# Designing a nanobody against the galactitol-specific phosphotransferase enzyme IIB component

Target, the galactitol-specific phosphotransferase enzyme IIB component from bacteria: MKTYKILVSCGSGIATSTVIANRVKKLCEDNEIDVSIKQVKIVEVEKLAPDYDLIVSSTRVPNTVKTPSIFAISYLTGVNQEATDKEVVSKLKHIVEK

Starting binder, a nanobody (numbered straight along the chain, not by an antibody scheme): QVQLVESGGGLVQAGGSLRLSCAASRSVSSIFLMGWYRQAPGKQRELVADISSSGSTGYADSVKGRFTIARDNAKNTAYLQMNSLKPEDTAVYYCNAVIDDSPVKILWGQGTQVTVSS

Co-folded model of the target and the binder:
């Protein structure tokens, strides 16, 4: 069974990345997707992204980053969290099917 | 405590323009994201536009090319210029701020009504 590598990023705030990481971890467990999560600052994302399958971030990721990314501010605001859940699962299952 | 105050809503004919403003009630240097959400009757609140402290912007597809978000960091104020308004833009518009604090704080305004008549 493949372990998918997820990069969780935030702006300058550390607290936001933990909230996002915990939500993503639980979501993947509930969908039987085996994941490894690394929390980083947004400035580190461009360097690390090639080694990862998905980026989930509270800050918008630069267009130069080719790894699929999800803007997950919904996990902080509480607005439309389910849409973000579906996007995360969908992108990860897309990778599995390919 | 810090409060968000919206202004600039109102009634406008289709094709018209409005400019919304949202100001924090006191200076706070740690707001990393300000944005506008809207909620039409019977619908879920949705993101319209947001802008980071570095000026990076995002827009809902339904408003791209018509709305422009801007931010004055010194005043902790966000502005939403809404052009080419359509009846489907009718909603209560809420300002939102995400404060990088420990724990993170999420602020919402009380809302300002925008009504676009055909």
């Amino acid at each position: 069974m493949k372990t998918y590598k997820i990069l969780v990023s935030c702006g300058s705030g550390i607290a936001t990345s933990t909230v996002i990481a915990n939500r993503v971890k639980k979501l993947c467990e509930d969908n039987e997707i085996d994941v490894s999560i690394k929390q980083v600052k947004i400035v580190e994302v461009e360097k690390l992204a090639p080694d990862y399958d998905l980026i989930v971030s509270s800050t918008r990721v630069p267009n130069t980053v080719k790894t699929p990314s999800i803007f997950a501010i919904s996990y902080l605001t509480g607005v439309n969290q389910e849409a973000t859940d579906k996007e995360v699962v969908s992108k990860l299952k897309h990778i599995v099917e390919k | 405590q810090v409060q968000l105050v919206e202004s600039g809503g109102g009634l406008v004919q289709a094709g018209g323009s409005l400019r919304l403003s949202c100001a924090a009630s006191r200076s706070v240097s740690s707001i990393f994201l300000m944005g506008w959400y809207r909620q039409a009757p019977g619908k879920q609140r949705e993101l319209v536009a947001d802008i980071s402290s570095s000026g990076s912007t995002g827009y809902a597809d339904s408003v791209k090319g018509r709305f422009t978000i801007a931010r004055d960091n010194a005043k902790n104020t966000a502005y939403l210029q809404m052009n080419s308004l359509k009846p489907e833009d009718t909603a209560v518009y809420y300002c939102n701020a995400v404060i990088d604090d420990s724990p993170v704080k999420i602020l919402w305004g009380q809302g300002t009504q925008v009504t676009v008549s055909s």

Nothing here was tested in the lab: the structures, and every effect on binding, are a model's predictions.

## Step 1: D50→Y + T57→E + D100→H + I106→M

Regarding the target, the D50→Y + T57→E + D100→H + I106→M variant is predicted to be a far worse binder than the incumbent, which stays as it was. In the incumbent, D50 in CDR2 forms a salt bridge with the target's R60 and rests on F71, while T57 grazes R60. In CDR3, D100 hydrogen-bonds to S12 and to the backbone of G13, and I106 sits against L76. The model can't place the variant reliably, so its new contacts are unknown. One likely factor is that tyrosine has no negative charge to offer R60, but four mutations share the blame.

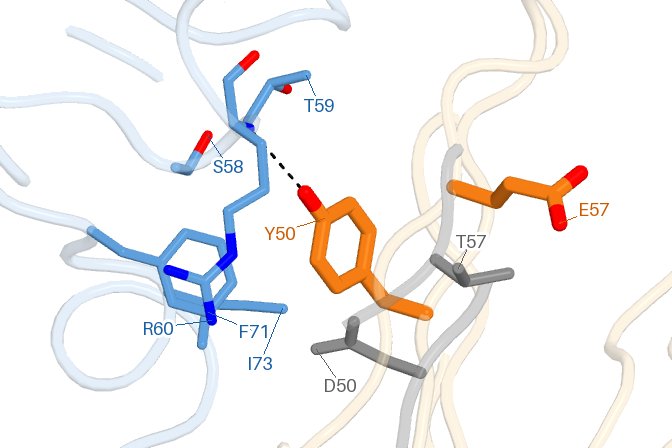
Close-up of D50→Y and T57→E near the target's R60 and F71, with the old side chains in gray, the new ones in orange and the target's residues in blue. Each close-up shows one of several predicted models, with close polar atoms joined by dashes; only those that persist from model to model count as bonds in the text.

## Step 2: S52→E

For the S52→E variant, the predicted binding affinity improves by a large margin, and E52 joins the incumbent. S52, in CDR2, has no lasting contact with the target. E52 reaches T59 and R60, forming a salt bridge with R60 and a hydrogen bond to its backbone. The probable reason is charge: a negative side chain now faces a positive one. Elsewhere, the binder's F32 settles against I73, D100 against G13 and V104 against A15, while D50 gives up its contact with F71 but keeps its salt bridge.

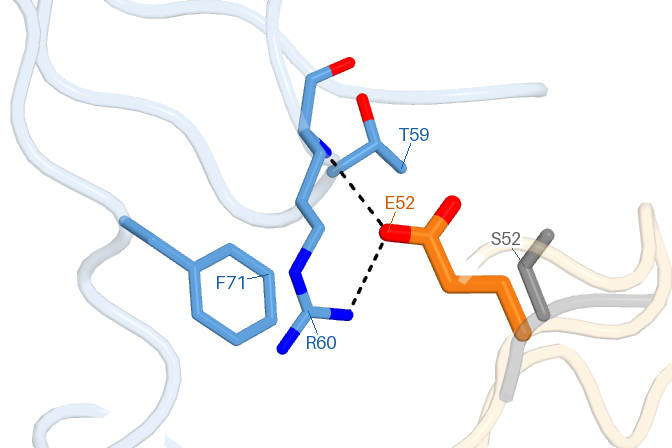
Close-up of S52→E, with the target's T59, R60 and F71.

## Step 3: F32→N + E52→N + S56→E + V104→S

Against the target, the F32→N + E52→N + S56→E + V104→S variant is predicted to perform worse than the incumbent, so none of its mutations is kept. In CDR1, F32 lies against T16 and I73; N32 touches G11 instead. In CDR2, N52 keeps only a hydrogen bond to T59, and E56 does no more than S56 did, brushing R60. In CDR3, S104 still meets T16 but loses A15. The uncharged N52 can't form a salt bridge with R60, which probably hurts, though the mutations can't be separated. New contacts from D50 to F71 and from W108 to T77 don't make up the difference.

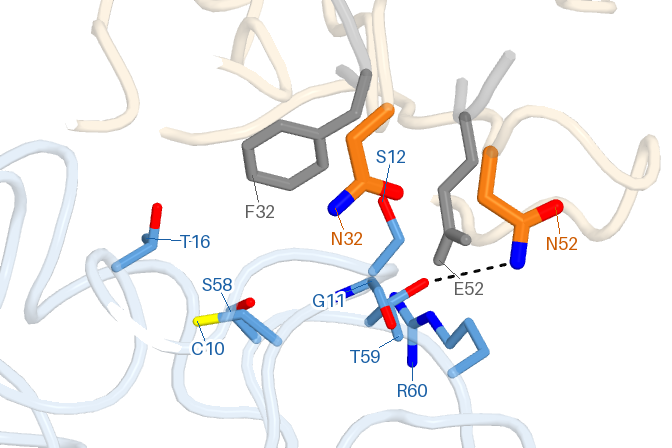
Close-up of F32→N and E52→N, with the target's G11, T16, T59 and R60 among the residues drawn.

## Step 4: L33→G + D50→E + E52→P + I106→V

Regarding the target, the L33→G + D50→E + E52→P + I106→V variant is predicted to be a far worse binder than the incumbent, which carries on unchanged. There, L33 in CDR1 covers I73, D50 and E52 in CDR2 both pair with R60, and I106 in CDR3 leans on L76. No trustworthy pose comes back for the variant. Glycine removes L33's greasy side chain and proline removes E52's charge, so both losses may contribute. D50→E keeps the charge on a longer side chain, and its own effect can't be singled out.

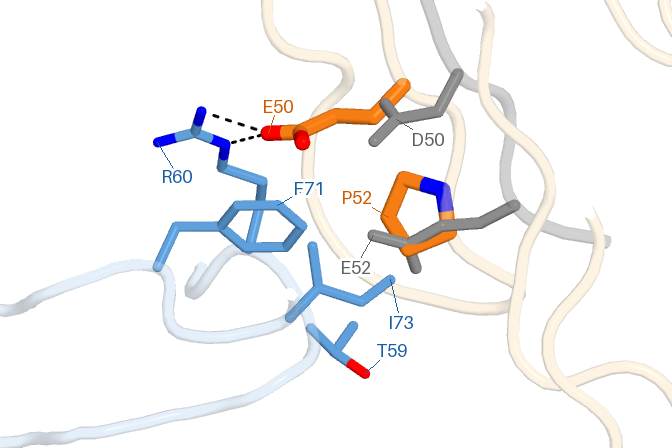
Close-up of E52→P and D50→E, with the target's T59, R60, F71 and I73.

## Step 5: I106→V

For the I106→V variant, the predicted binding affinity holds steady, and the incumbent keeps I106. This CDR3 residue rests against the target's L76. Valine, slightly smaller but just as greasy, only skims L76 and T77. The model seems to treat this as a minor contact, one that can loosen at little cost.

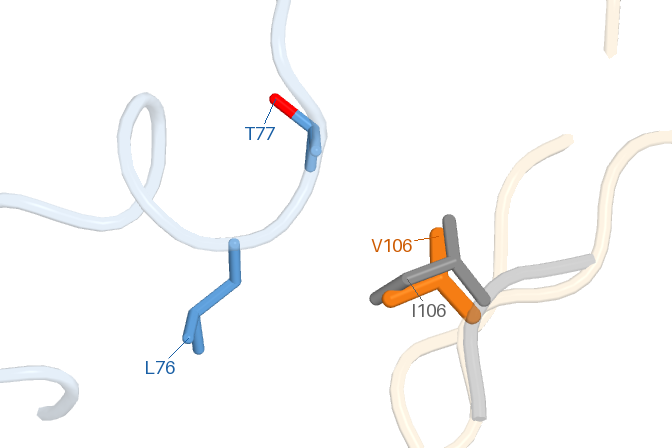
Close-up of I106→V beside the target's L76 and T77.

## Step 6: P103→T

Against the target, the P103→T variant is predicted to perform about on par with the incumbent, which keeps its proline. P103, in CDR3, makes no steady contact with the target, and T103 merely grazes A15. D100, nearby in the same loop, picks up a contact with T16. These are small changes at a position that contributes little, which fits the flat result.

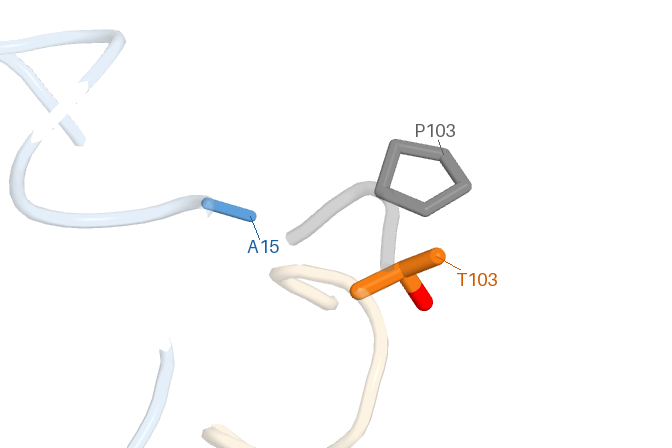
Close-up of P103→T beside the target's A15.

## Step 7: V98→I + I99→R + S102→G + I106→V

Regarding the target, the V98→I + I99→R + S102→G + I106→V variant is predicted to be a better binder than the incumbent, and all four CDR3 mutations are carried forward. V98 only skims I73, L76 and T77, whereas I98 sits firmly against I73 and L76, plausibly because isoleucine is a little larger. R99 touches nothing steadily, as I99 did before it, and G102 brushes A15 much like S102. V106 again has only light contact with L76 and T77. D100, itself unchanged, gains contacts with A15 and T16 and a hydrogen bond to the backbone of T16. I106→V was neutral alone, so the gain probably lies with the other three or with the combination.

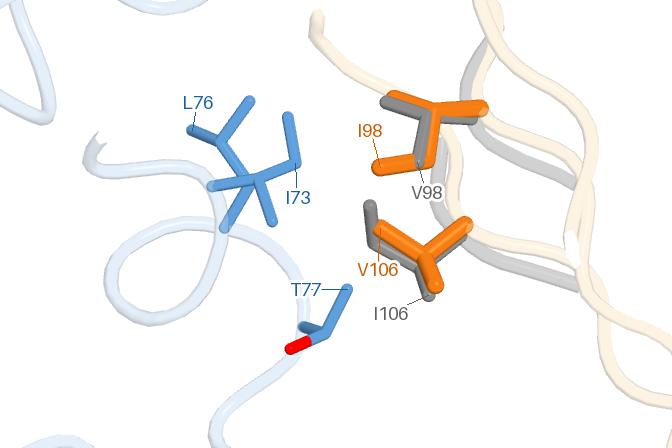
Close-up of V98→I and I106→V, with the target's I73, L76 and T77.

## Step 8: L33→S + D50→Y + I98→E + D100→G

For the L33→S + D50→Y + I98→E + D100→G variant, the predicted binding affinity declines sharply, and the incumbent stands. Its L33 lies on F71 and I73, D50 pairs with R60, and I98 covers I73 and L76. D100 hydrogen-bonds to the backbone of I14, A15 and T16. The variant has no dependable pose to compare. Putting a charged glutamate where I98 meets greasy I73 and L76 is a likely problem, but three other contact residues change with it.

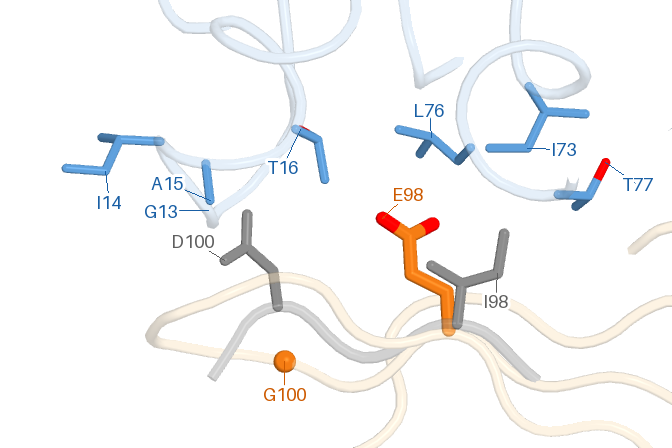
Close-up of I98→E and D100→G, with the variant laid onto the earlier design's pose, near the target's I14, A15, T16, I73 and L76.

## Step 9: D50→Q + E52→Q + D100→I + V104→A

Against the target, the D50→Q + E52→Q + D100→I + V104→A variant is predicted to perform far worse than the incumbent, which is retained. D50 and E52 are the two acids that pair with R60, D100 holds the backbone from I14 to T16, and V104 sits against A15 and T16. Glutamine is polar but neutral, so both salt bridges become impossible, a probable cause of much of the loss. With no reliable pose, the shares of D100→I and V104→A remain unknown.

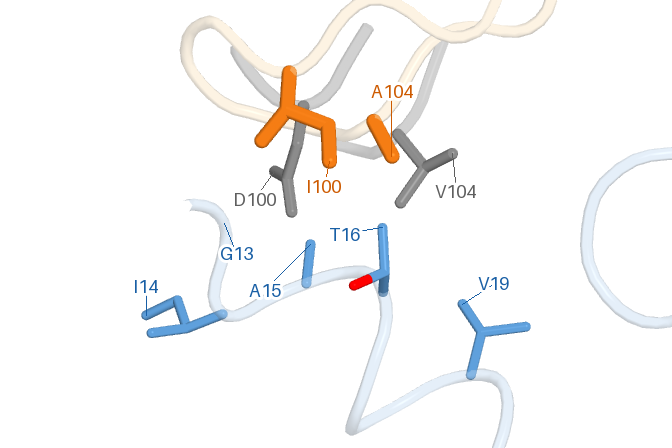
Close-up of D100→I and V104→A, with the variant laid onto the earlier design's pose, near the target's G13, I14, A15, T16 and V19.

## Step 10: D50→V + T57→V + I98→K + V106→S

Regarding the target, the D50→V + T57→V + I98→K + V106→S variant is predicted to be a far worse binder than the incumbent, and nothing is carried over. D50 gives up its charge opposite R60, and T57 its light touch on the same residue. In CDR3, I98 trades a greasy side chain against I73 and L76 for a charged lysine, while V106 had only skimmed L76 and T77. The changes at 50 and 98 look the more costly, since those residues held the firmer contacts, but the model offers no usable pose to confirm it.

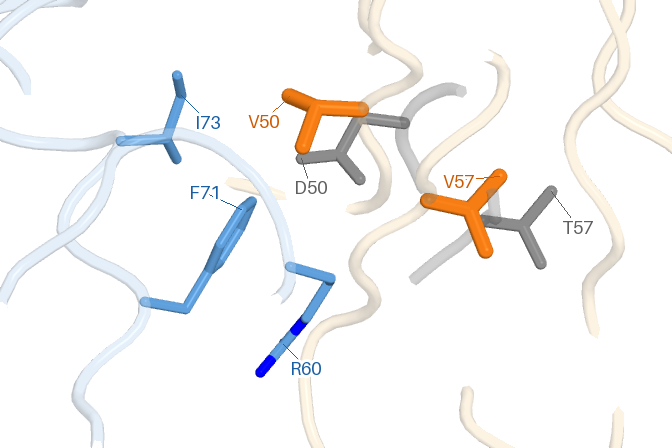
Close-up of D50→V and T57→V, with the target's R60, F71 and I73.

## Step 11: S53→D

For the S53→D variant, the predicted binding affinity stays about the same, and the incumbent keeps S53. This CDR2 residue has no steady contact with the target, and D53 finds none either. A negative charge seems to help only where it can reach a partner, as E52 does.

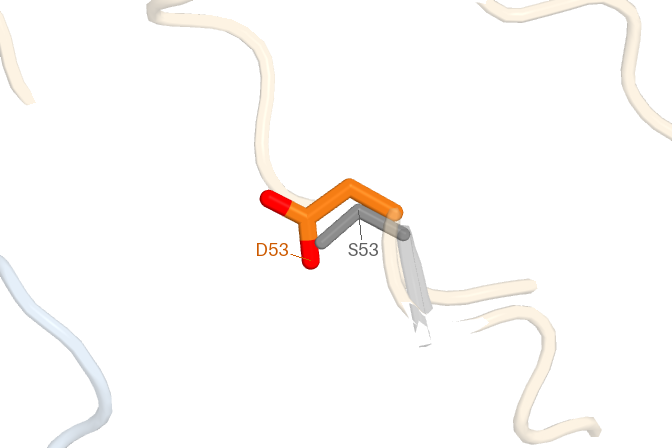
Close-up of S53→D, where no target residue lies close enough to be drawn.

## Step 12: G58→R

Against the target, the G58→R variant is predicted to perform far worse than the incumbent, so G58 remains. G58, in CDR2, lightly touches the target's R60. R58 instead rests on F71, where L33 loses its place. D50 and E52 both lose their salt bridges with R60, and E52 gains only a hydrogen bond to T59. A likely explanation is that a second positive charge beside R60 disturbs the pairing with the binder's acids.

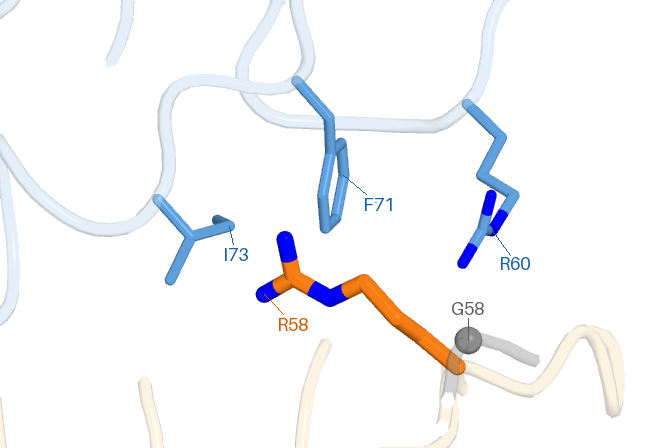
Close-up of G58→R, with the target's R60, F71 and I73.

## Step 13: G58→E + D100→L + G102→I + P103→F

Regarding the target, the G58→E + D100→L + G102→I + P103→F variant is predicted to be a far worse binder than the incumbent, which stays in place. G58 grazes R60, G102 and P103 graze A15, and D100 hydrogen-bonds along the backbone from I14 to T16. Leucine can't make those hydrogen bonds, which probably matters. The binding pose is too uncertain to show what the three bulkier side chains do.

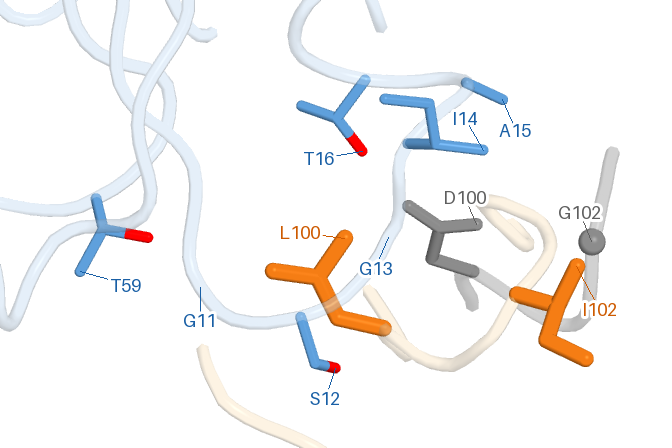
Close-up of D100→L and G102→I, with the target's G13, I14, A15 and T16 among the residues drawn.

## Step 14: G102→F

For the G102→F variant, the predicted binding affinity is roughly unchanged, and G102 is kept. Despite its size, F102 brushes A15 in CDR3 just as lightly as glycine does. D100 loses its packing against A15, with no clear effect on the prediction. The new ring appears to add little contact of its own.

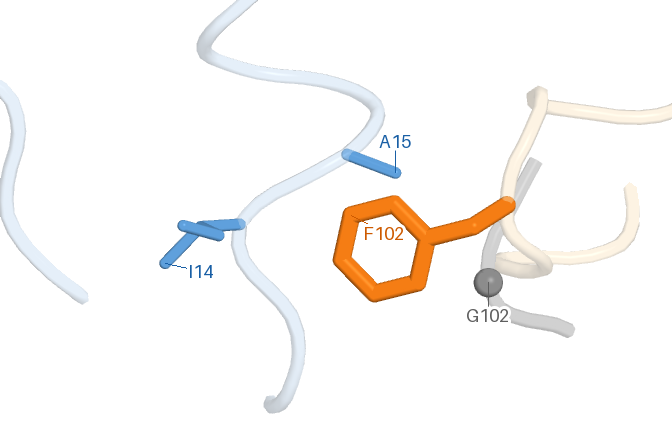
Close-up of G102→F, with the target's I14 and A15.

## Step 15: E52→N + D100→E + P103→L + V104→E

Against the target, the E52→N + D100→E + P103→L + V104→E variant is predicted to perform worse than the incumbent, which is left as it was. N52 again keeps only a hydrogen bond to T59. E100 retains the negative charge but touches only G13, without D100's hydrogen bonds. L103 and E104 make no steady contact, so V104's hold on A15 and T16 is gone. F32 moves from T16 and I73 to G11, and L33 leaves F71 as D50 meets it. Losing the charge at 52 probably contributes, but the mutations aren't separated.

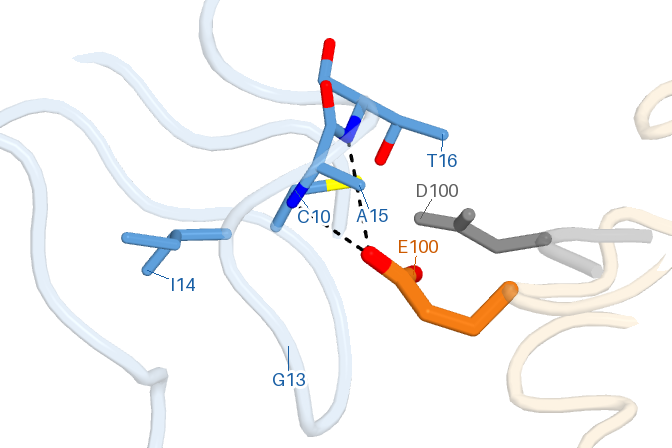
Close-up of D100→E, with the target's C10, G13, I14, A15 and T16.

## Step 16: G102→T

Regarding the target, the G102→T variant is predicted to be about as good a binder as the incumbent, which keeps G102. T102 still only brushes A15. D100 loses its packing on A15 and T16 and its hydrogen bond to the backbone of T16. The contacts don't explain why those losses cost so little.

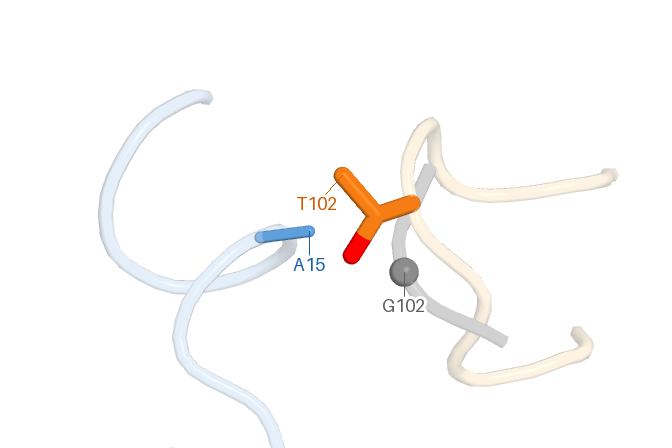
Close-up of G102→T beside the target's A15.

## Step 17: T57→N + G58→V + D100→R + G102→T

For the T57→N + G58→V + D100→R + G102→T variant, the predicted binding affinity falls steeply, and the incumbent is unchanged. T57 and G58 touch R60 lightly, while D100 anchors CDR3 to the backbone of I14, A15 and T16. D100→R swaps a small negative side chain for a large positive one, a plausible source of trouble. G102→T was neutral alone, so the other mutations, or the combination, probably account for the drop. The variant's pose is too unsure to say more.

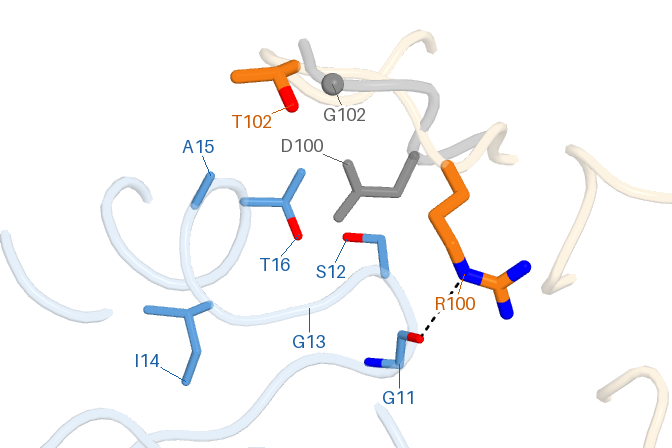
Close-up of D100→R and G102→T, with the target's G13, I14, A15 and T16 among the residues drawn.

## The best design

The overall best is the variant from step 7, predicted to bind far better than the start. It carries S52→E, V98→I, I99→R, S102→G and I106→V.

Final binder: QVQLVESGGGLVQAGGSLRLSCAASRSVSSIFLMGWYRQAPGKQRELVADIESSGSTGYADSVKGRFTIARDNAKNTAYLQMNSLKPEDTAVYYCNAIRDDGPVKVLWGQGTQVTVSS

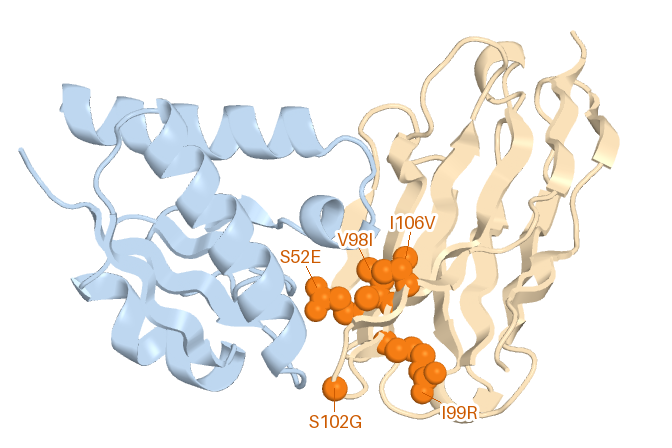
The whole final complex, with the target in pale blue, the binder in pale orange, and the side chains that differ from the start as orange spheres.

## What this target wants from a binder

The predictions favor negative charge opposite the target's R60. E52 is the clearest case: adding it alone brings a large predicted gain, and every variant that replaces it does worse, though always alongside other mutations. D50 pairs with the same arginine, and all its replacements fall in much weaker variants, again never alone. Beside them, position 58 favors glycine: arginine alone is very costly, and glutamate and valine appear only in poor combinations.

The second need is a greasy surface over F71, I73 and L76. L33 and I98 supply it, with F32 reaching I73 and T16. Polar or charged replacements at these positions, and glycine at 33, appear only in losing combinations. Position 106 is more forgiving, since valine does as well as isoleucine.

The third is a compact CDR3 against the stretch from G13 to T16. D100 suits it, with a short acidic side chain that hydrogen-bonds to the backbone, and V104 adds a small greasy contact. Replacements at both fare badly, but only in mixtures, and step 16 suggests that some of D100's contacts can be spared.

Positions 53, 102 and 103 offer little: the single mutations tried there leave the prediction about level. What the predictions advise against is losing the acids that face R60, placing a positive charge at 58, and putting charge where the binder meets I73 and L76.